# Shaping a nanobody against an XRE family regulator

We begin with a nanobody of 124 residues, modelled against an XRE family transcriptional regulator from Mycobacteriaceae.

The target: MTTTHAPTHAPADFAPIHPGEILLTEFLEPLGITQYRIAKAIGVPARRINEIVHGKRAITADTALRLSRALGLSDMFWVNMQAQYDADIARDHLAARLDAINNMVPINSGD

The starting nanobody: QVKLEESGGGSVQTGGSLRLTCAASGRYVFFYDFGWFRQAPGKEREFVSGINNDGKGTGYADSVKGRFTISRDNAKNTVDLQMNSLKPEDTAIYYCAASLTPRDIDDPESYRYWGQGTQVTVSS

Computed backbone of the complex, before any changes:
Amino acid sequence: MTTTHAPTHAPADFAPIHPGEILLTEFLEPLGITQYRIAKAIGVPARRINEIVHGKRAITADTALRLSRALGLSDMFWVNMQAQYDADIARDHLAARLDAINNMVPINSGD
Amino acid sequence: QVKLEESGGGSVQTGGSLRLTCAASGRYVFFYDFGWFRQAPGKEREFVSGINNDGKGTGYADSVKGRFTISRDNAKNTVDLQMNSLKPEDTAIYYCAASLTPRDIDDPESYRYWGQGTQVTVSS
């Protein structure tokens, strides 16, 4: 007898992907832009970019706006991606506690 | 990275309609721009339609304007191509493509991720 998977938020290789990994693999590497060059272009310390691409530092709003401008993206691109990542991490951590929270917005009170 | 899977292809008569669906899976799917391309036997892959990540920027090849409509549903992670008033020259394999920042939405070399394609055949 085979067991079926319960639905989850993500497939079997399922840790959320840090936005710094996206920055490195989808932008910097394909465009041939070094971490030093992007840091210099946006006026931040190179260590900050290094920590971001290694998943050790969040992309704060300040850095997010600078990266979006340098990479020709909408201002909210990195802001929104970081928010999605943070929500994914929190959701995985909170799972059952979220299920225990009752909706306080009125709906049908019957039944 | 994302994985793309097309569905909805098939055979129809001239004047018929089909709806293609591209199902995207992976992380950050909402952030991708998507394109539909097609390739008839012996021809180069050509742009059909594209949609940007916010859903408001759409584009169409001149040969399909007014007949095809692209849309996306971010809750389902799907991109659809509604194809109306089909003609025999629409016969092709249709491919879904995705990229975070395609340099040119109508250039297939701007897209990093591709589906396997679905056949559309329009008989006269």
């Amino acid at each position: 007898m085979t067991t079926t998977h319960a639905p989850t938020h993500a497939p079997a290789d399922f840790a959320p992907i840090h936005p710094g990994e996206i920055l490195l693999t989808e932008f910097l590497e394909p465009l041939g832009i070094t971490q030093y060059r992007i840091a210099k272009a946006i006026g931040v310390p190179a260590r900050r970019i290094n920590e971001i691409v290694h998943g050790k530092r969040a992309i704060t709003a300040d850095t997010a706006l600078r990266l979006s401008r340098a990479l020709g993206l909408s201002d909210m691109f990195w802001v929104n991606m970081q928010a999605q990542y943070d929500a994914d991490i929190a959701r995985d951590h909170l799972a059952a506690r979220l299920d225990a929270i009752n909706n306080m917005v009125p709906i049908n009170s019957g039944d | 990275q994302v994985k793309l899977e097309e569905s909805g292809g098939g055979s129809v008569q001239t004047g018929g309609s089909l709806r293609l669906t591209c199902a995207a899976s992976g992380r950050y799917v909402f952030f991708y721009d998507f394109g539909w391309f097609r390739q008839a036997p012996g021809k180069e892959r050509e742009f059909v339609s594209g949609i940007n990540n916010d859903g408001k920027g759409t584009g169409y090849a001149d040969s399909v304007k007014g007949r095809f409509t692209i849309s996306r549903d971010n809750a389902k992670n799907t991109v659809d191509l509604q194809m109306n008033s089909l003609k025999p020259e629409d016969t092709a394999i249709y491919y879904c493509a995705a990229s975070l920042t395609p340099r040119d939405i109508d250039d297939p070399e701007s897209y990093r991720y591709w589906g396997q394609g679905t056949q559309v055949t329009v008989s006269s």

Every structure and binding outcome here comes from computation, and none from measurement. Numbering is sequential along each chain, with no antibody scheme.

The nanobody sits on a largely helical surface, using two loops. From CDR1, R27 and Y28 reach the target's loop around I17, while F31 lies against the helix bearing F77 and M81. From CDR3, L100 and T101 cover the target's F27, and R112 and Y113 engage its E26.

Each design swaps one or two nanobody residues in the best sequence so far, which we call the parent sequence.

## 1. T101I and R112K

In CDR3, T101 touches the target's F27 and L73, while R112 forms a salt bridge with E26 and a hydrogen bond to the T25 backbone. We set the T101I and R112K design against the start, and its predicted binding is superior.

K112 keeps both polar links. I101 meets the target's E26, F27 and L31, and the nanobody's P102 takes over L73. Isoleucine plausibly suits this greasy patch better than threonine, though the two swaps cannot be credited separately. Both enter the parent sequence.

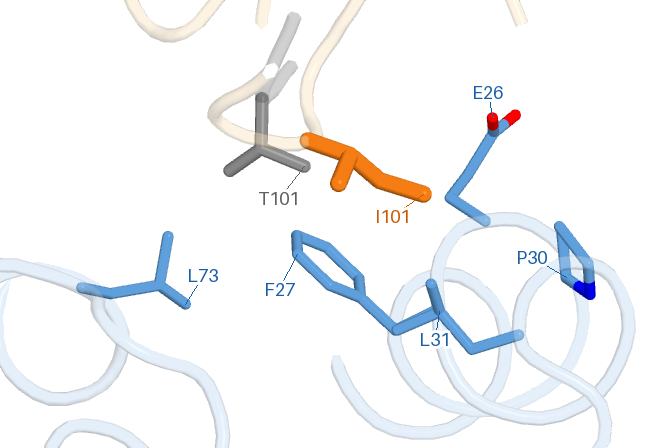
T101I, with the old side chain in gray, the new in orange, and the target's E26, F27, P30, L31 and L73 in blue. The close-ups each come from a single predicted structure, whose polar contacts are dashed; the text counts only contacts that most of the models share.

## 2. L100A

Next door, L100 rests against the target's E26, F27 and F77. Consider L100A, which is predicted to worsen binding greatly.

No reliable pose emerges, so we cannot read new contacts. Alanine is probably too small to fill the space by those two aromatic rings. We keep leucine.

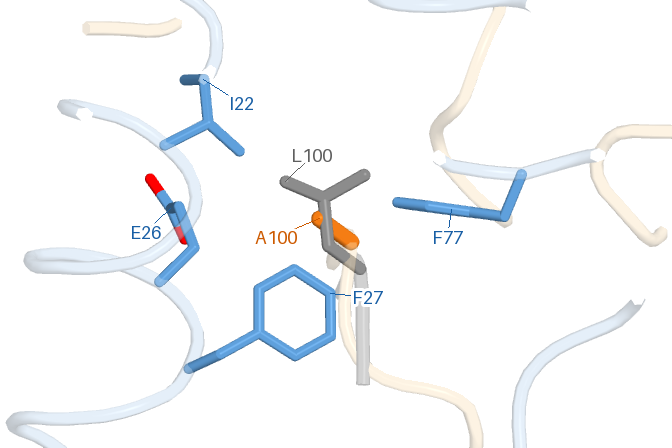
L100A beside the target's I22, E26, F27 and F77.

## 3. L100M

Now the same leucine, with its contacts to the target's E26, F27 and F77, becomes methionine. Carrying L100M, the modelled complex appears more stable than the parent's.

M100 keeps E26 and F27, gives up F77, and gains I22 and M81. Its longer, flexible chain seems to reach further into the hydrophobic surface. M100 joins the parent sequence.

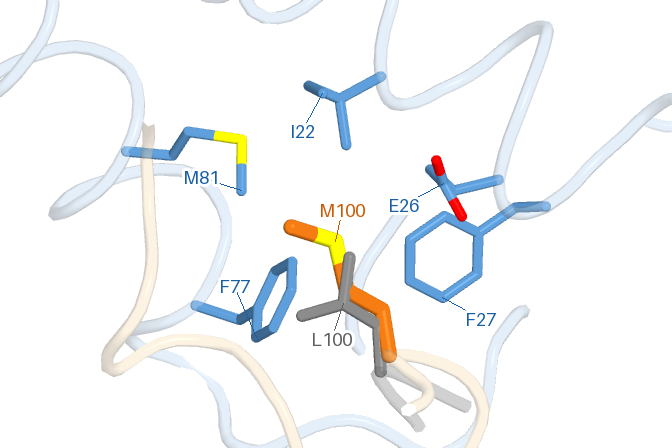
L100M among the target's I22, E26, F27, F77 and M81.

## 4. Y28I and F31Y

In CDR1, Y28 hydrogen-bonds to the target's I17 backbone and touches I17, I22, M81 and Q84. F31 lies against F77, N80 and M81. We evaluate Y28I with F31Y, and the computed call is strongly unfavorable.

I28 retains only I22, Y31 loses N80, and the nanobody's M100 lets go of M81. New contacts, from its R27 to the target's A15 and its Y32 to E26, apparently cannot compensate. The stripped site at 28 is a likely culprit, but this pair cannot establish that. Neither swap stays.

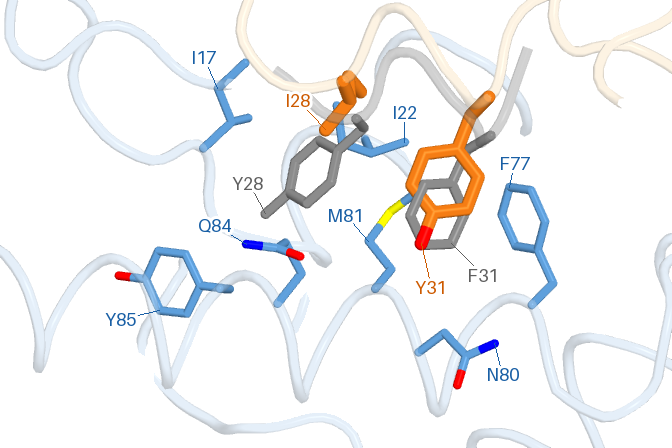
Y28I and F31Y with the target's I17, I22, F77, N80, M81 and Q84.

## 5. V29F

V29 is also in CDR1, but makes no lasting contact with the target. The prediction for V29F: a probable wash.

Phenylalanine finds no steady partner either, which likely explains why the extra bulk matters so little. The parent sequence stands.

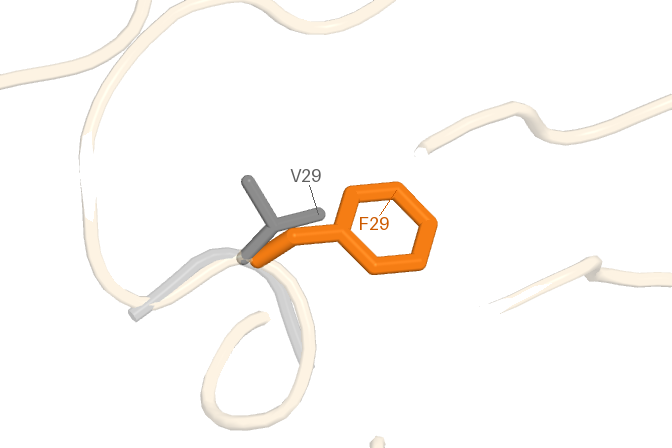
V29F, with no target residue near enough to be drawn.

## 6. T58S and S99T

Neither T58 in CDR2 nor S99 in CDR3 touches the target consistently. Set against the parent sequence, the design with T58S and S99T is indistinguishable in predicted binding.

Both new residues stay off the interface, and each differs from the old by just a methyl group. We carry neither forward.

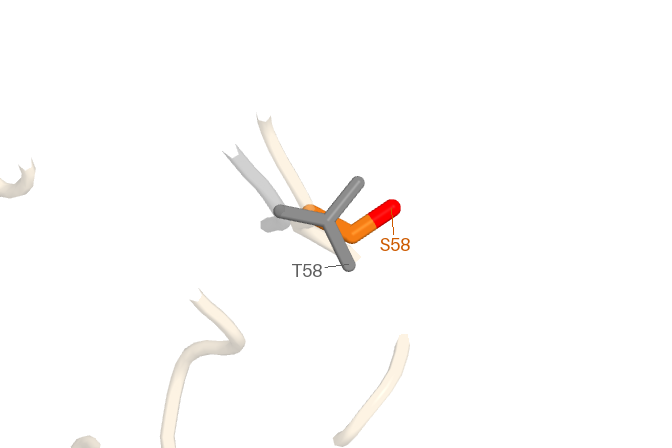
T58S, with no target residue within drawing range.

## 7. P102L

Back in CDR3, P102 leans on the target's L73. Take P102L, which tends to worsen binding in the model.

Leucine is hydrophobic too, yet it holds no steady contact. Proline's ring restricts the backbone, and may be what presents this part of the loop to L73. We keep proline.

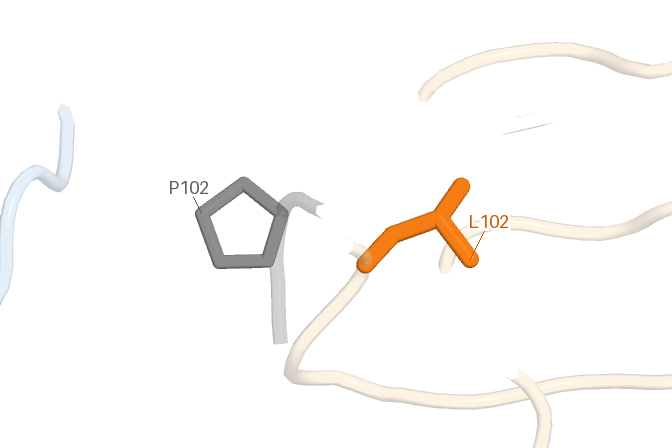
P102L, with the old binder laid onto the new pose and no target residue close enough to draw.

## 8. F31Y

Here F31Y comes alone, adding a hydroxyl to the ring that touches the target's F77, N80 and M81. With this swap, the predicted complex appears less stable than the parent's.

Y31 gains a hydrogen bond to the M81 backbone but loses N80. The nanobody's R27 picks up the target's A10 and A15, while its I101 trades F27 for P30. Accommodating the hydroxyl may shift the whole fit, so an added hydrogen bond need not pay. F31 stays.

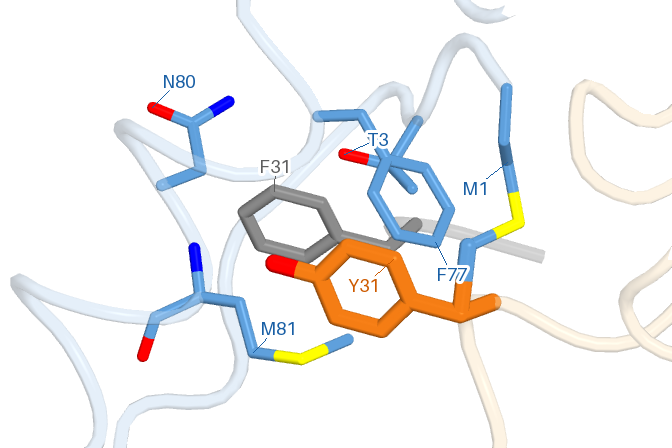
F31Y near the target's F77, N80 and M81.

## 9. Y28I

Y28I by itself replaces the tyrosine that spans the target's I17, I22, M81 and Q84. When we evaluate it for binding, the model's call is strongly unfavorable.

Again only I22 remains, the hydrogen bond to I17 disappears, and the nanobody's I101 loses the target's F27. This swap suffices for a large predicted loss, probably because a short, branched chain cannot cover the ring's ground. We keep Y28.

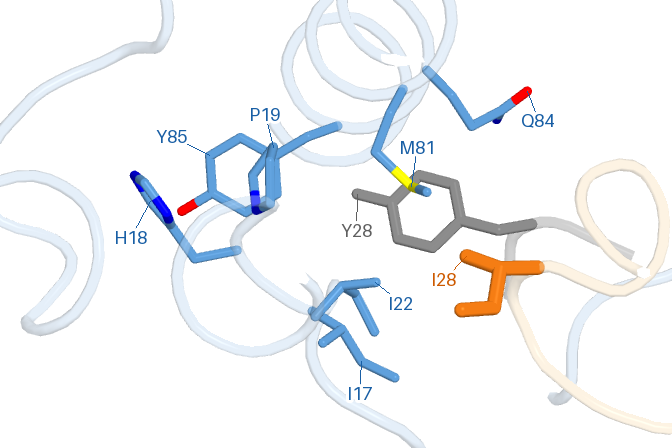
Y28I amid the target's I17, P19, I22, M81, Q84 and Y85.

## 10. M100F and K112N

M100 contacts the target's I22, E26, F27 and M81, and K112 bonds with T25 and E26. The forecast for M100F with K112N: probable impairment, and a large one.

F100 keeps all of methionine's partners and adds F77, but N112 only grazes E26. Short, neutral asparagine cannot supply the salt bridge, which may explain the loss, although the rigid ring at 100 could also contribute. We drop both.

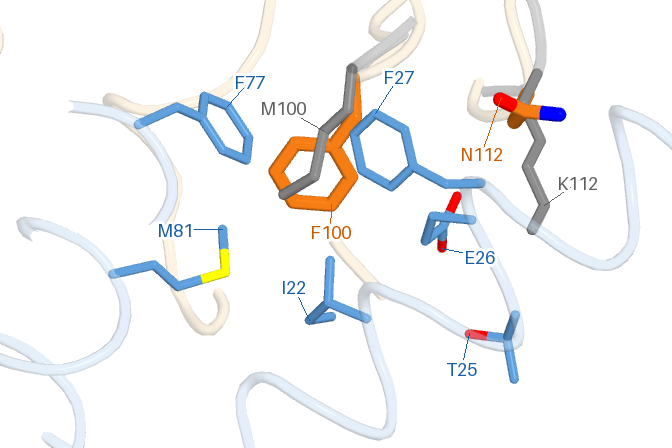
M100F and K112N with the target's I22, T25, E26, F27, F77 and M81.

## 11. F31V

We return to F31, the ring against the target's F77, N80 and M81. Compared with the parent sequence, F31V is far inferior in predicted binding.

Valine still reaches F77 and M81, while N80 passes to the nanobody's F30. Its S25 and R27 gain contacts with the target's F14 and A15, but its K112 loses the bond to T25. Valine may fit this helix poorly enough to disturb both loops. F31 remains.

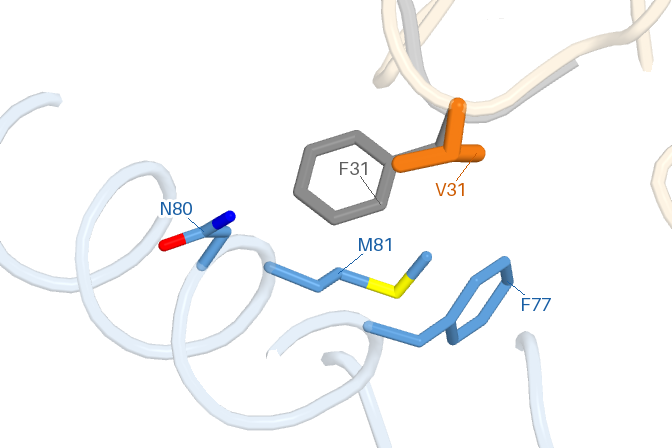
F31V facing the target's F77, N80 and M81.

## 12. R27V

In the parent sequence, R27 of CDR1 hydrogen-bonds to the target's F14 backbone, touches P16 and I17, and forms a salt bridge with D88. Consider R27V, which is expected to leave binding about where it is.

Valine loses both polar links and simply rests against F14 and I17. Perhaps those links are exposed to water and worth little, or the nonpolar contact makes up for them. With no gain, we keep arginine.

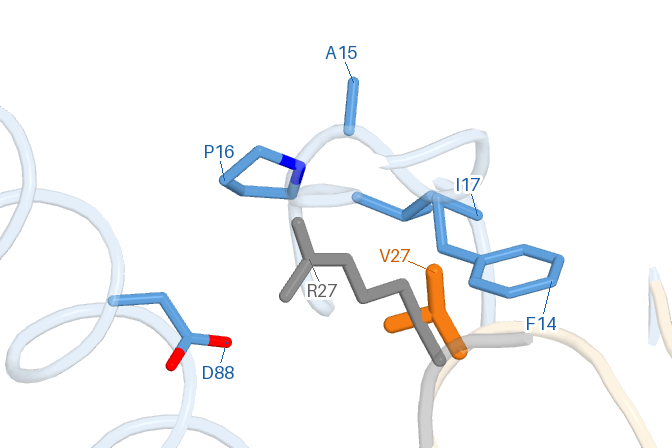
R27V beside the target's F14, P16, I17 and D88.

## 13. R27L and Y28F

R27 bonds with the target's F14 and D88, and its neighbor Y28 with the I17 backbone. Carrying R27L and Y28F, the computed complex appears less stable than the parent's.

L27 touches F14, P16 and I17, and F28 keeps tyrosine's packing, but all those polar links vanish. Since valine is tolerated at 27, suspicion falls on the missing hydroxyl at 28, though leucine may share the blame. Neither swap is kept.

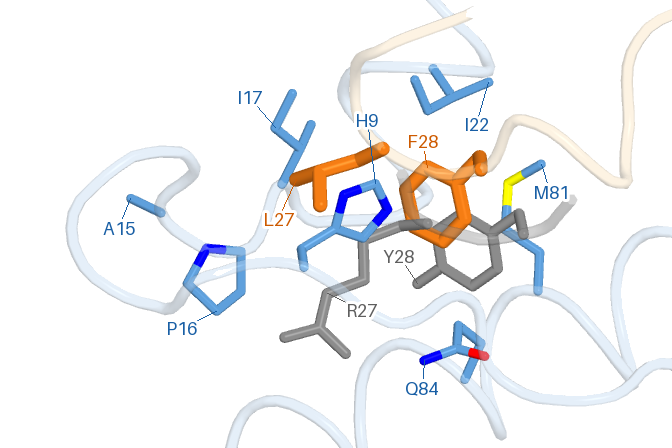
R27L and Y28F with the target's P16, I17, I22, M81 and Q84.

## 14. N52G and M100L

N52 in CDR2 has no stable target contact, while M100 touches I22, E26, F27 and M81. We assess N52G with M100L, and the predicted effect on binding is unfavorable.

G52 stays clear of the target. L100 regains F77 but loses I22 and M81, and the nanobody's R27 adds a bond to the A15 backbone. This fits methionine's earlier advantage, though glycine could also loosen CDR2. The parent sequence is unchanged.

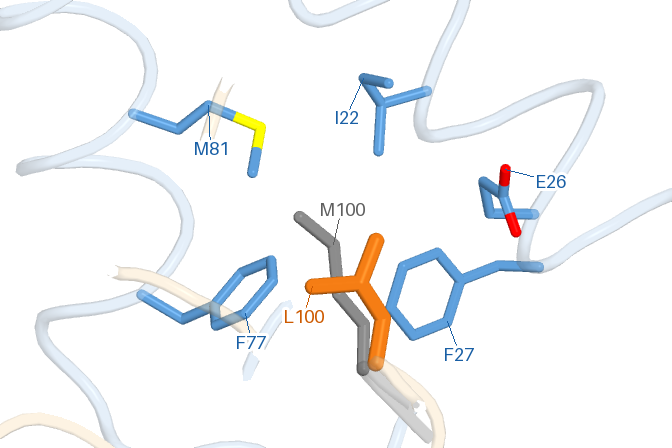
M100L among the target's I22, E26, F27, F77 and M81.

## 15. Y32W and P102V

Y32 in CDR1 just brushes the target's E26, and P102 touches L73. Y32W with P102V, as modelled: probable severe impairment.

W32 settles against E26, while V102, like leucine before it, has no steady partner. Losing proline plausibly hurts again, but we cannot separate that from the added bulk at 32. We take neither.

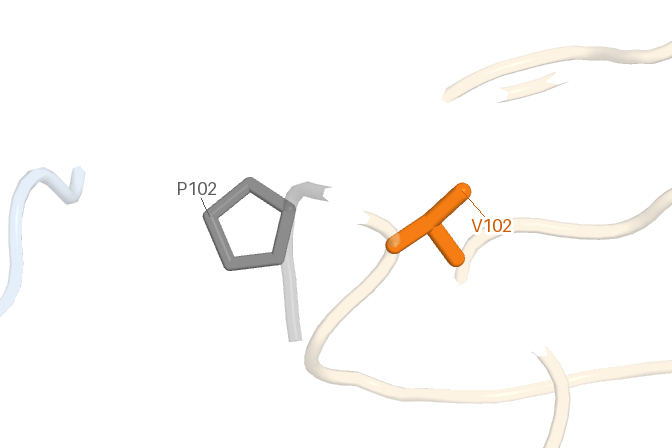
P102V, with the old binder superposed on the new pose and no target residue near enough to show.

## 16. F31W

F31W puts a larger ring where phenylalanine meets the target's F77, N80 and M81. Against the parent sequence, its predicted binding is indistinguishable.

Tryptophan preserves all three contacts and adds a hydrogen bond to the F77 backbone. The site seems to accept a broad ring that maintains this packing, without rewarding the extra bond. We stay with F31.

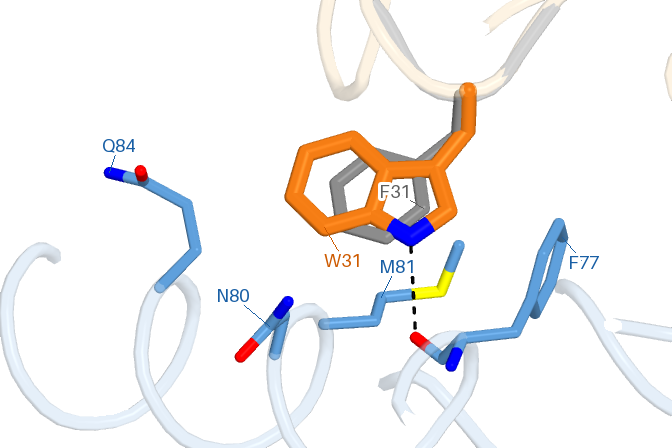
F31W against the target's F77, N80, M81 and Q84.

## 17. Y28F and F31G

Y28 bonds to the target's I17 backbone, and F31 covers F77, N80 and M81. Consider Y28F with F31G, which tends to weaken modelled binding.

F28 keeps its packing without the hydrogen bond, and G31 hardly reaches F77. The nanobody's F30 moves onto N80 and Q84, perhaps as a partial substitute, and its I101 exchanges F27 for P30. Either swap could be costly, and the contacts do not clearly explain why the loss is milder than with F31V. Both are discarded.

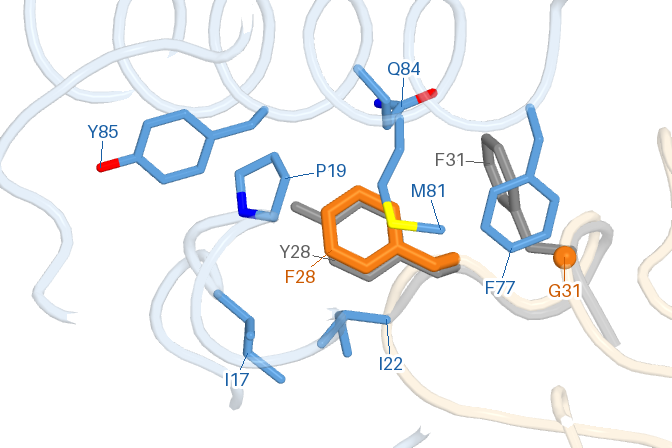
Y28F and F31G with the target's I17, I22, F77, M81 and Q84.

## 18. I101M

I101 now nestles against the target's F27 and L31. With I101M, the predicted complex appears less stable than the parent's.

Methionine touches the same two residues, so the contacts offer no explanation. Isoleucine's stiffer, branched shape may simply fit more snugly. We retain it.

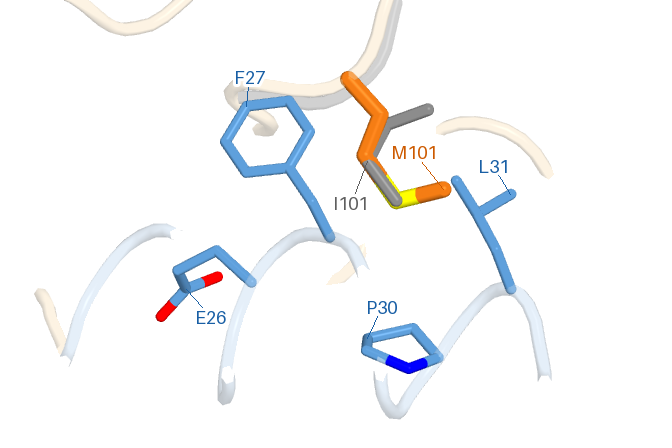
I101M beside the target's E26, F27, P30 and L31.

## What this target wants

The best sequence is design 3, carrying L100M, T101I and R112K. It is predicted to bind far better than the start, with a confidently modelled interface.

Its sequence: QVKLEESGGGSVQTGGSLRLTCAASGRYVFFYDFGWFRQAPGKEREFVSGINNDGKGTGYADSVKGRFTISRDNAKNTVDLQMNSLKPEDTAIYYCAASMIPRDIDDPESYKYWGQGTQVTVSS

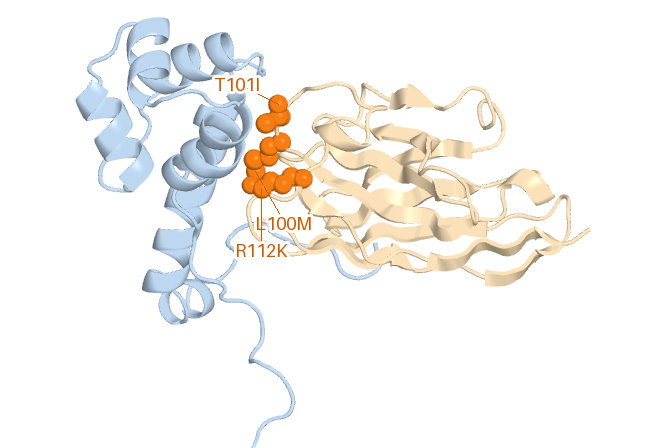
The whole final complex, with the target in pale blue, the nanobody in pale orange, and side chains that differ from the start as orange spheres.

The predictions favor a hydrophobic CDR3 around the target's F27: flexible methionine at 100 reaching I22 and M81, isoleucine at 101 against L31, and proline at 102 beside L73. At the target's acidic E26, they favor a long, positive side chain at 112, with Y113, never varied here, adding a hydrogen bond.

In CDR1, they favor tyrosine at 28, for its broad packing and probably its bond to the target's I17, and phenylalanine or tryptophan at 31, against F77, N80 and M81. Position 27 tolerates valine, and the swaps tried at 29, 58 and 99 make little difference.

They argue against alanine at 100, methionine at 101, isoleucine at 28, tyrosine or valine at 31, and replacing the proline at 102. Removing the charge at 112 also looks risky, although that swap is seen only in a pair.